# Designing a nanobody against a cyanobacterial cytochrome c

This site on a cyanobacterial class I cytochrome c poses a mixed chemical problem. Its loops set greasy isoleucines, which prefer burial, beside positively charged arginines and lysines, which need water or polar partners. A binder has to accommodate both.

Target sequence: MISLKNLKKNLTAFLLILTLAFVEIATNSQIAIADTATNPATAAEVFTANCAGCHINGSNIIRRGKNLKQKALKKYGMDSIANISNLVTNGKGIMPAYKNRLSEQQIIDVSAYVLSQAETDWK

Starting nanobody: EVQLVESGGGQVETGGSLRLSCQASGSTFSLYNVAWFRQRPGKEREFVATIYADDGKTTYGSSVKGRFTISRDNAKSTVYLQMNSLKPEDTAVYYCYAVFDDSESWGQGTQVTVSS

Here is the predicted structure of the unmutated complex.
């Protein structure tokens, strides 16, 4: 004898699953229609798009000794968010200035990302 | 101080080849890491290839790896970029860049145009 309680429980679970799927479809549609602006990139995405061309895996493809590993960061006084952020903002030599390409928050976030990656040797 | 002059640019059809040269004036060119950069229309300058002075090893940008080869001849104070299997997206001004210690130099660039 099938319990009425079990039927209602299964119907309720099925409706919750359908509503979650419908919400995902509706939010994706609304995001696609209403979102004509770019979404903020994460610090890792900012690094990949802007920095990894020369700094892949914390390296430096031009000046191999001035890399983004913890030893080099300490040697050159770049082991702080403030100093990395100033360098990213203003550029130096071949490294372009990002003050007109990234927001201040993106520059702070990518600078913190560099320090966090250096602590784990970019693993 | 090192002065750099690029040459070998020009127009070529898709799939063709060009060889760029970067000739240096100065007595210490062999100490310099040398790189090629390019600037495509409306884009930022981007890395193409580097050759290191100390061990002669090379590094390439992902978009050119397997198609371009950087090499150097220290006796002639020259670095080359052999560009094979050229594509329209390789159309750019190509710049030579040299660095040693605190000394760095840019060439004035050479135009490469790849037609369809």
């Amino acid at each position: 004898m099938i319990s009425l309680k079990n039927l209602k429980k299964n119907l309720t679970a099925f409706l919750l699953i359908l509503t979650l799927a419908f919400v995902e479809i509706a939010t994706n549609s609304q995001i696609a229609i209403a979102d004509t602006a770019t979404n903020p990139a994460t610090a890792a995405e900012v690094f990949t798009a802007n920095c990894a061309g020369c700094h892949i895996n914390g390296s430096n493809i031009i000046r191999r000794g001035k890399n983004l590993k913890q030893k080099a960061l300490k040697k050159y006084g770049m082991d702080s968010i403030a100093n990395i952020s100033n360098l990213v903002t203003n550029g130096k030599g071949i490294m372009p200035a990002y003050k007109n390409r990234l927001s201040e928050q993106q520059i702070i976030d990518v600078s913190a990302y560099v320090l966090s990656q250096a602590e784990t040797d970019w693993k | 101080e090192v002065q750099l002059v690029e040459s070998g640019g020009g127009q070529v059809e898709t799939g063709g080849s060009l060889r760029l040269s970067c000739q240096a004036s100065g007595s210490t060119f062999s100490l310099y890491n040398v790189a090629w950069f390019r600037q495509r229309p409306g884009k930022e300058r981007e890395f193409v290839a580097t050759i290191y002075a100390d061990d002669g090893k090379t590094t390439y940008g992902s978009s050119v790896k397997g198609r371009f080869t950087i090499s150097r001849d220290n006796a002639k104070s020259t670095v080359y970029l052999q560009m094979n299997s050229l594509k329209p997206e390789d159309t750019a001004v190509y710049y030579c860049y040299a660095v040693f210690d605190d000394s760095e130099s840019w060439g004035q660039g050479t135009q490469v145009t790849v037609s369809s």

All structures and outcomes here are computed, and no experiment supports them. Numbering runs sequentially along each chain, without an antibody scheme, and mutations are always in the binder.

Initially, the binder's Phe37, Phe47, Tyr97 and Trp106 cover a patch formed by target Ile61, Ile62 and Ile94, while CDR2 meets target Arg64 and CDR3 meets Arg63. This is the first working design.

1. Once Tyr52 to Leu, Asp54 to Lys and Asp101 to Gly are introduced, predicted binding becomes much weaker. No reliable pose emerges. Tyr52 had hydrogen-bonded to the backbone of target Ile61, which leucine's side chain cannot do, and lysine puts a positive charge where Asp54 paired with target Arg64.

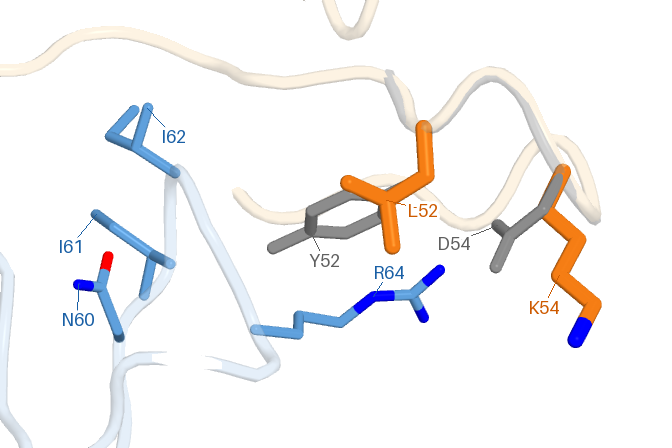
Tyr52 to Leu and Asp54 to Lys, overlaid on the earlier pose near target Ile61 and Arg64, with old side chains gray, new ones orange and target residues blue. The close-ups each come from a single predicted structure, whose polar contacts are dashed; some don't hold up in repeat predictions, and the text doesn't count them.

2. Against the working design, Asp54 to Gln with Glu104 to Trp likely loses heavily on binding. The binder's placement becomes uncertain. Neutral glutamine cannot keep the salt bridge to target Arg64, and tryptophan adds bulk where Glu104 only grazed target Gly93 and Ile94.

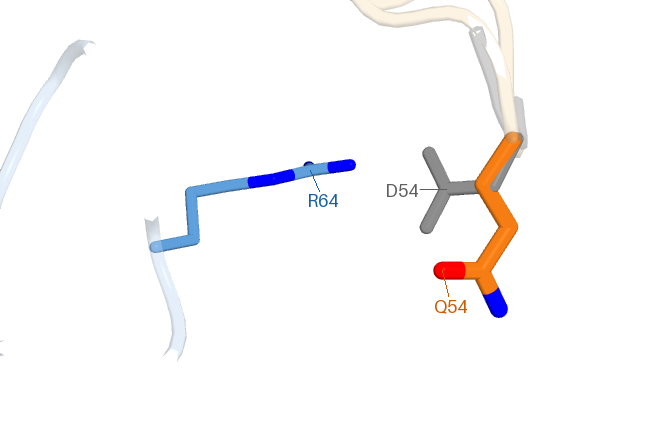
Asp54 to Gln, overlaid on the earlier pose beside target Arg64.

3. The form carrying Val99 to Ile and Asp101 to Ser is predicted to grip about as tightly, and is not adopted. Ile99 still rests against target Arg63. Position 101 hydrogen-bonds to that arginine through its backbone, which serine preserves.

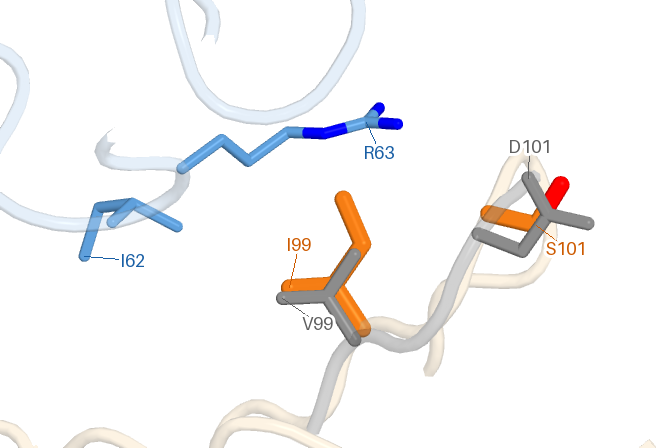
Val99 to Ile and Asp101 to Ser near target Ile62 and Arg63.

4. With Asp54 to Gly and Asp55 to Gly, the complex is likely far looser. No convincing pose remains. Both aspartates formed salt bridges with target Arg64, so this acidic pair may be an anchor, although glycines could also make the loop too flexible.

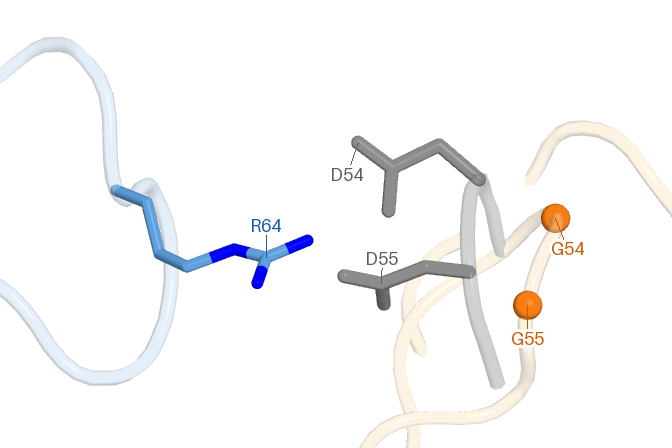
Asp54 to Gly and Asp55 to Gly, overlaid on the earlier pose beside target Arg64.

5. Tyr52 to Gly and Asp101 to Glu modify the binder, and its predicted affinity falls. Glycine gives up the ring's contacts with target Ile61 and Arg64, and Glu101 only brushes target Arg63. The binder shifts, finding new backbone hydrogen bonds but losing its Glu44 salt bridge to target Arg101.

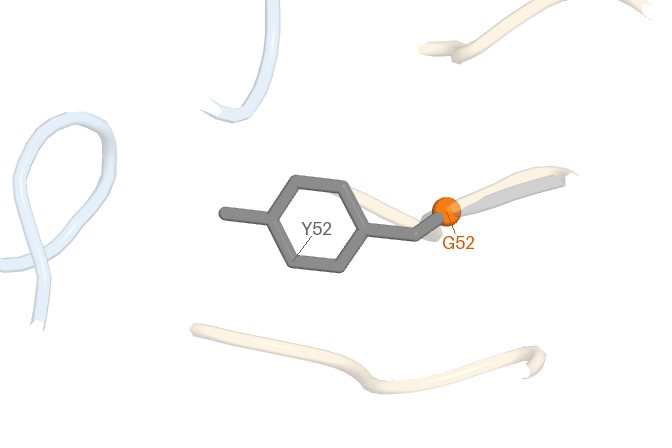
Tyr52 to Gly, with the old binder overlaid on the new pose and no target residue near enough to draw.

6. Once Ala35 to Gly and Tyr97 to Phe are introduced, the binder is predicted to bind more tightly, and becomes the working design. Gly35 gives up a faint contact with target Ile62. Phe97 still covers target Ile62 and Ile94, and shedding the hydroxyl may suit that greasy surface. Elsewhere, Val99 reaches target Ile62, Asp102 pairs with target Lys66, and the Ser103 backbone bonds to target Arg63. Either mutation could be responsible.

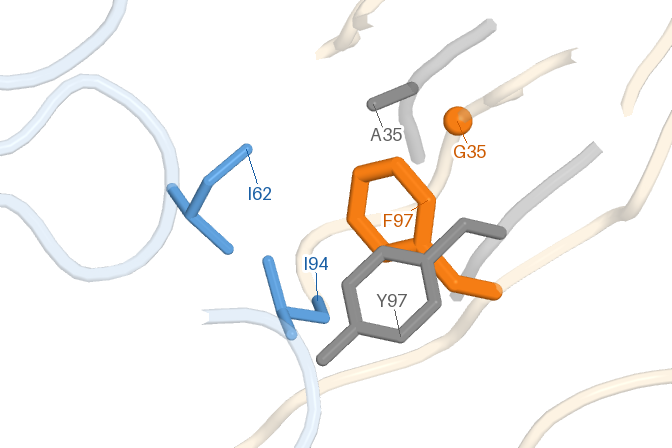
Tyr97 to Phe and Ala35 to Gly near target Ile62 and Ile94.

7. Against this new working design, Asp54 to His, Val99 to Ile and Ser103 to Tyr likely lose by a wide margin. The pose is unresolved. Ile99 was tolerated in candidate 3, so suspicion falls on histidine, which lacks the negative charge for target Arg64, or on the larger residue 103 beside target Arg63.

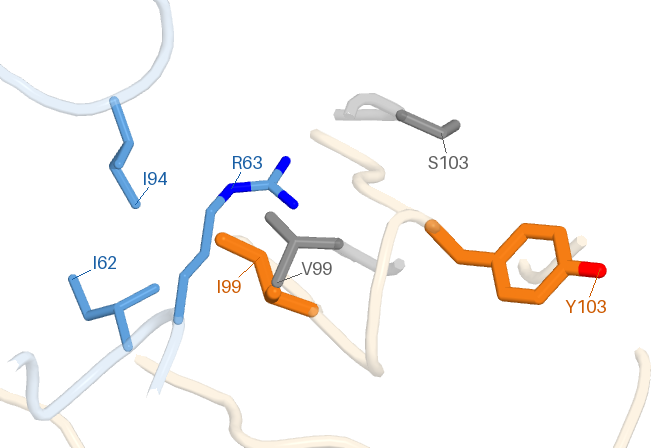
Val99 to Ile and Ser103 to Tyr near target Ile62, Arg63 and Ile94.

8. The form with Thr50 to Leu and Asp54 to Trp has a far weaker predicted grip. Leu50 packs against target Ile61 and Ile62, which threonine only skimmed, and Trp54 lies against target Arg64. However, neither position 54 nor Asp55 now forms a salt bridge there, and Asn33 loses its hydrogen bond to target Ile62. Added packing apparently cannot replace these polar contacts.

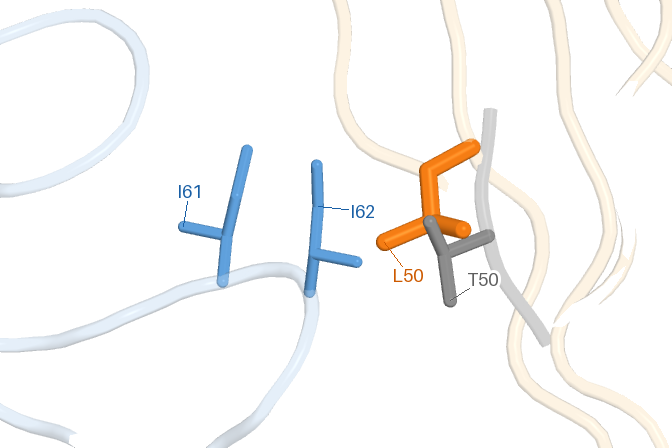
Thr50 to Leu beside target Ile61 and Ile62.

9. With Asn33 to Lys, Tyr52 to Phe and Asp54 to Glu, the complex is likely much looser. No trustworthy pose appears. Asn33 and Tyr52 had hydrogen-bonded to the target backbone at Ile62 and Ile61. Lysine brings positive charge to a basic site, phenylalanine lacks the hydroxyl, and glutamate keeps the charge but changes its reach.

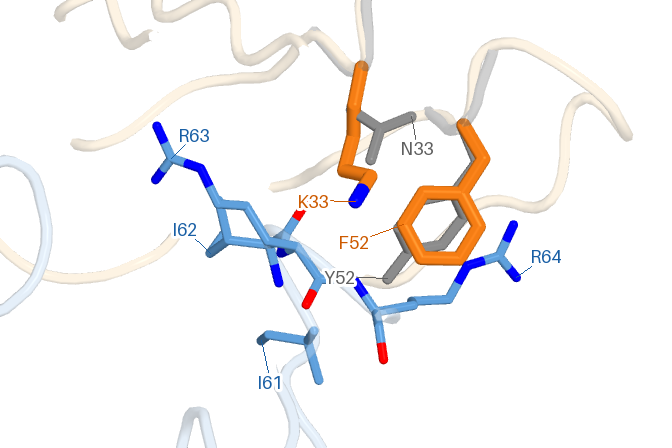
Tyr52 to Phe and Asn33 to Lys, overlaid on the earlier pose along target Ile61 to Arg64.

10. Tyr52 to Gln and Glu104 to Arg alter the binder, and computed affinity drops steeply. The binder finds no dependable position. In the working design, Glu104 pairs with target Arg63, packs against Gly93 and Ile94, and bonds to the Ile94 backbone. Arginine probably repels Arg63, while Gln52 removes the ring covering target Ile61.

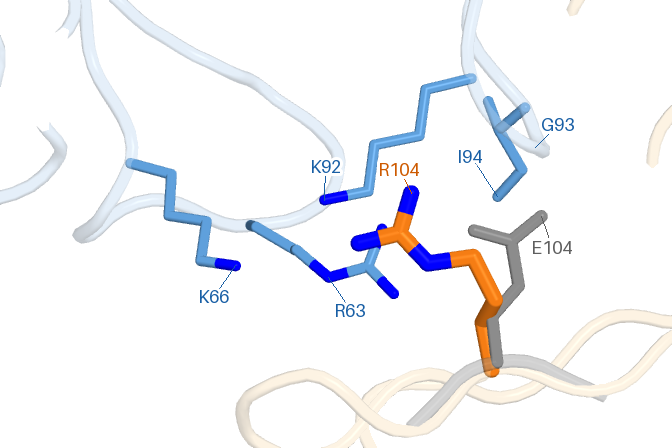
Glu104 to Arg, overlaid on the earlier pose near target Arg63, Gly93 and Ile94.

11. Once Asn33 to Asp and Glu104 to Asp are introduced, predicted binding weakens. Asp33 loses the hydrogen bond to the target Ile62 backbone, plausibly because a carboxylate cannot donate one. The shorter Asp104 keeps the salt bridge to target Arg63 but no longer reaches Gly93 or Ile94.

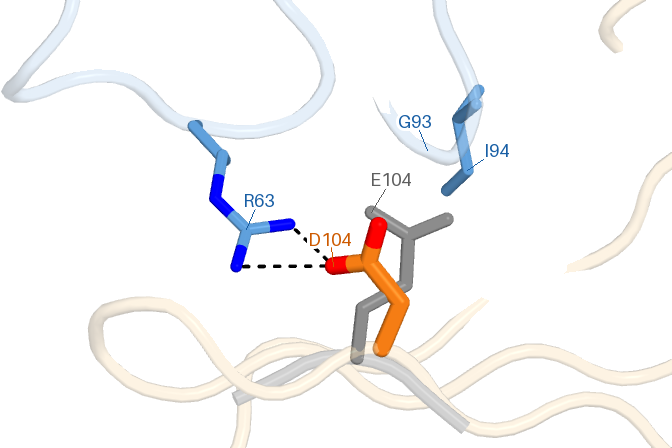
Glu104 to Asp near target Arg63, Gly93 and Ile94.

12. Against the working design, Asp54 to Tyr with Glu104 to Tyr likely loses badly on binding. No clear pose is found. The mutations remove acidic partners of target Arg64 and Arg63 respectively, and this candidate alone cannot separate their effects.

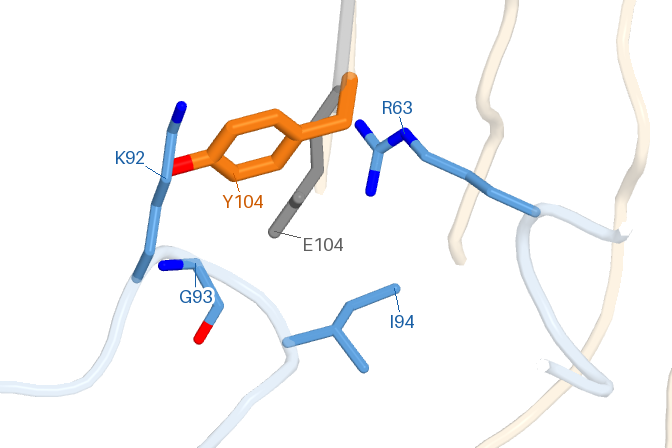
Glu104 to Tyr, overlaid on the earlier pose near target Arg63, Gly93 and Ile94.

13. The form carrying Lys57 to Asp, Ser103 to Tyr and Glu104 to Tyr is predicted to grip more tightly, and becomes the working design. Asp57 sits at the fringe of target Arg64, where an acid should suit better than lysine. Tyr103 makes no lasting contact, and Tyr104 keeps only the packing against target Gly93 and Ile94. Asp101 and Asp102 take over pairing with target Arg63, and Val99 reaches target Ile94. The credit cannot be divided, but tolerance of both tyrosines suggests that replacing Asp54 hurt candidates 7 and 12.

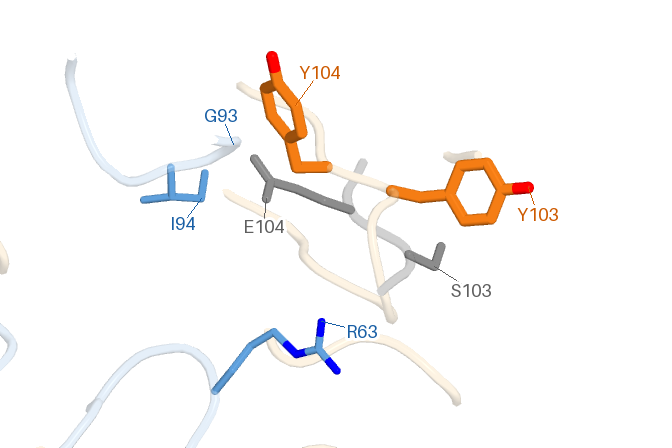
Glu104 to Tyr and Ser103 to Tyr near target Arg63, Gly93 and Ile94.

14. With Thr50 to Trp and Asp102 to Gln, the complex is likely far looser. Trp50 gains packing against target Ile61 and Ile62 and a backbone hydrogen bond, but Phe97 and Val99 lose hold of Ile62, perhaps through crowding. Neutral Gln102 forfeits salt bridges to target Arg63, Lys66 and Lys92.

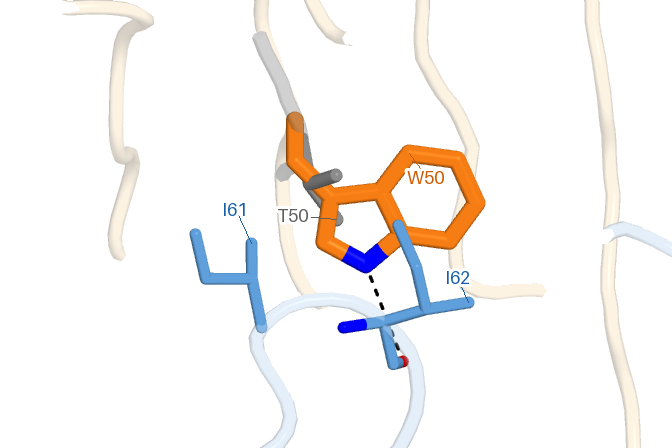
Thr50 to Trp beside target Ile61 and Ile62.

15. Asp54 to Glu, Asp55 to Arg and Tyr104 to Lys change the binder, and its expected affinity falls sharply. No credible pose survives. The acidic pair at target Arg64 is disrupted, and lysine replaces the ring against target Gly93 and Ile94. Both added positive charges probably face repulsion.

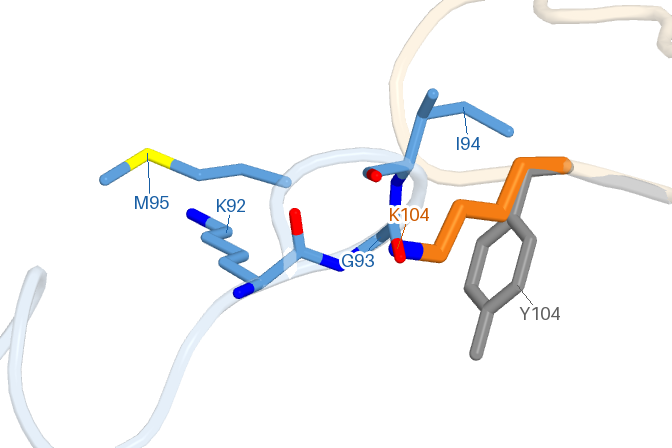
Tyr104 to Lys, overlaid on the earlier pose near target Lys92, Gly93 and Ile94.

16. Once Thr50 to Asp and Asp101 to Glu are introduced, the binder is predicted to bind less tightly. Tyr52 gains hydrogen bonds to the target backbone, but Glu101 retains only its backbone bond to target Arg63, losing the salt bridge. Asp50 grazes target Ile61 and Ile62, where a charge may be costly to desolvate.

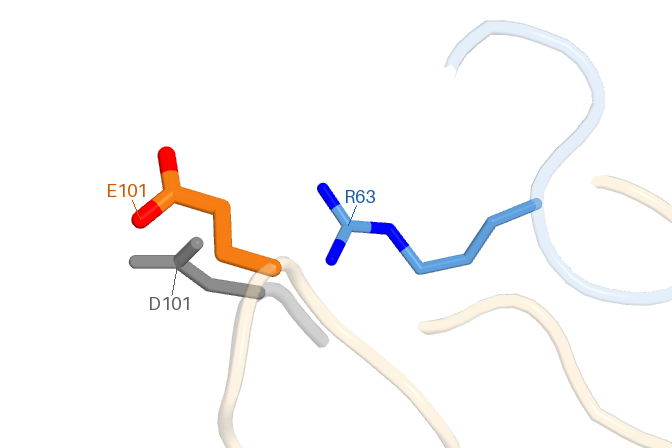
Asp101 to Glu beside target Arg63.

Candidate 13 is the best overall, carrying Ala35 to Gly, Lys57 to Asp, Tyr97 to Phe, Ser103 to Tyr and Glu104 to Tyr. Its predicted binding is far better than the starting design's, though confidence in the modelled interface is moderate.

Final nanobody: EVQLVESGGGQVETGGSLRLSCQASGSTFSLYNVGWFRQRPGKEREFVATIYADDGDTTYGSSVKGRFTISRDNAKSTVYLQMNSLKPEDTAVYYCFAVFDDYYSWGQGTQVTVSS

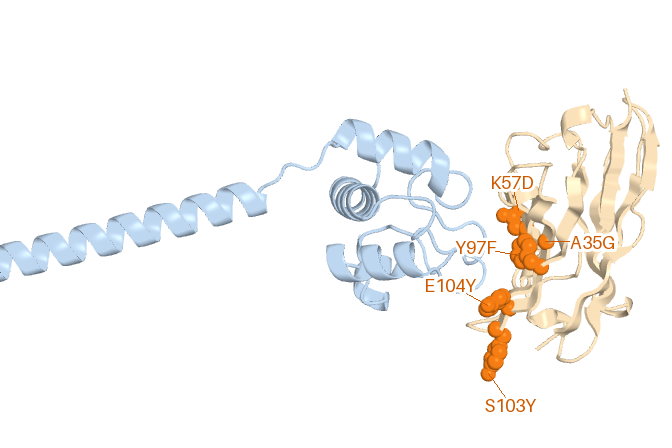
The final complex, with the target pale blue, the binder pale orange and side chains that differ from the start as orange spheres.

The predictions favor a hydrophobic core bordered by aspartates. Target Ile61, Ile62 and Ile94 take aromatic or aliphatic cover from the binder's Phe37, Phe47, Phe97, Val99, Tyr104 and Trp106. Asn33 and Tyr52 supply hydrogen bonds to the neighboring target backbone. Asp54 and Asp55 meet target Arg64, Asp101 meets Arg63, and Asp102 meets Arg63, Lys66 and Lys92.

Keeping Asp54 is the most consistent lesson, since every candidate replacing it fares far worse, even with glutamate, although it is never mutated alone. With the same caveat, the predictions discourage replacing Asn33 or Tyr52, putting bulk or charge at position 50, neutralizing Asp102, and adding positive charge opposite this basic site.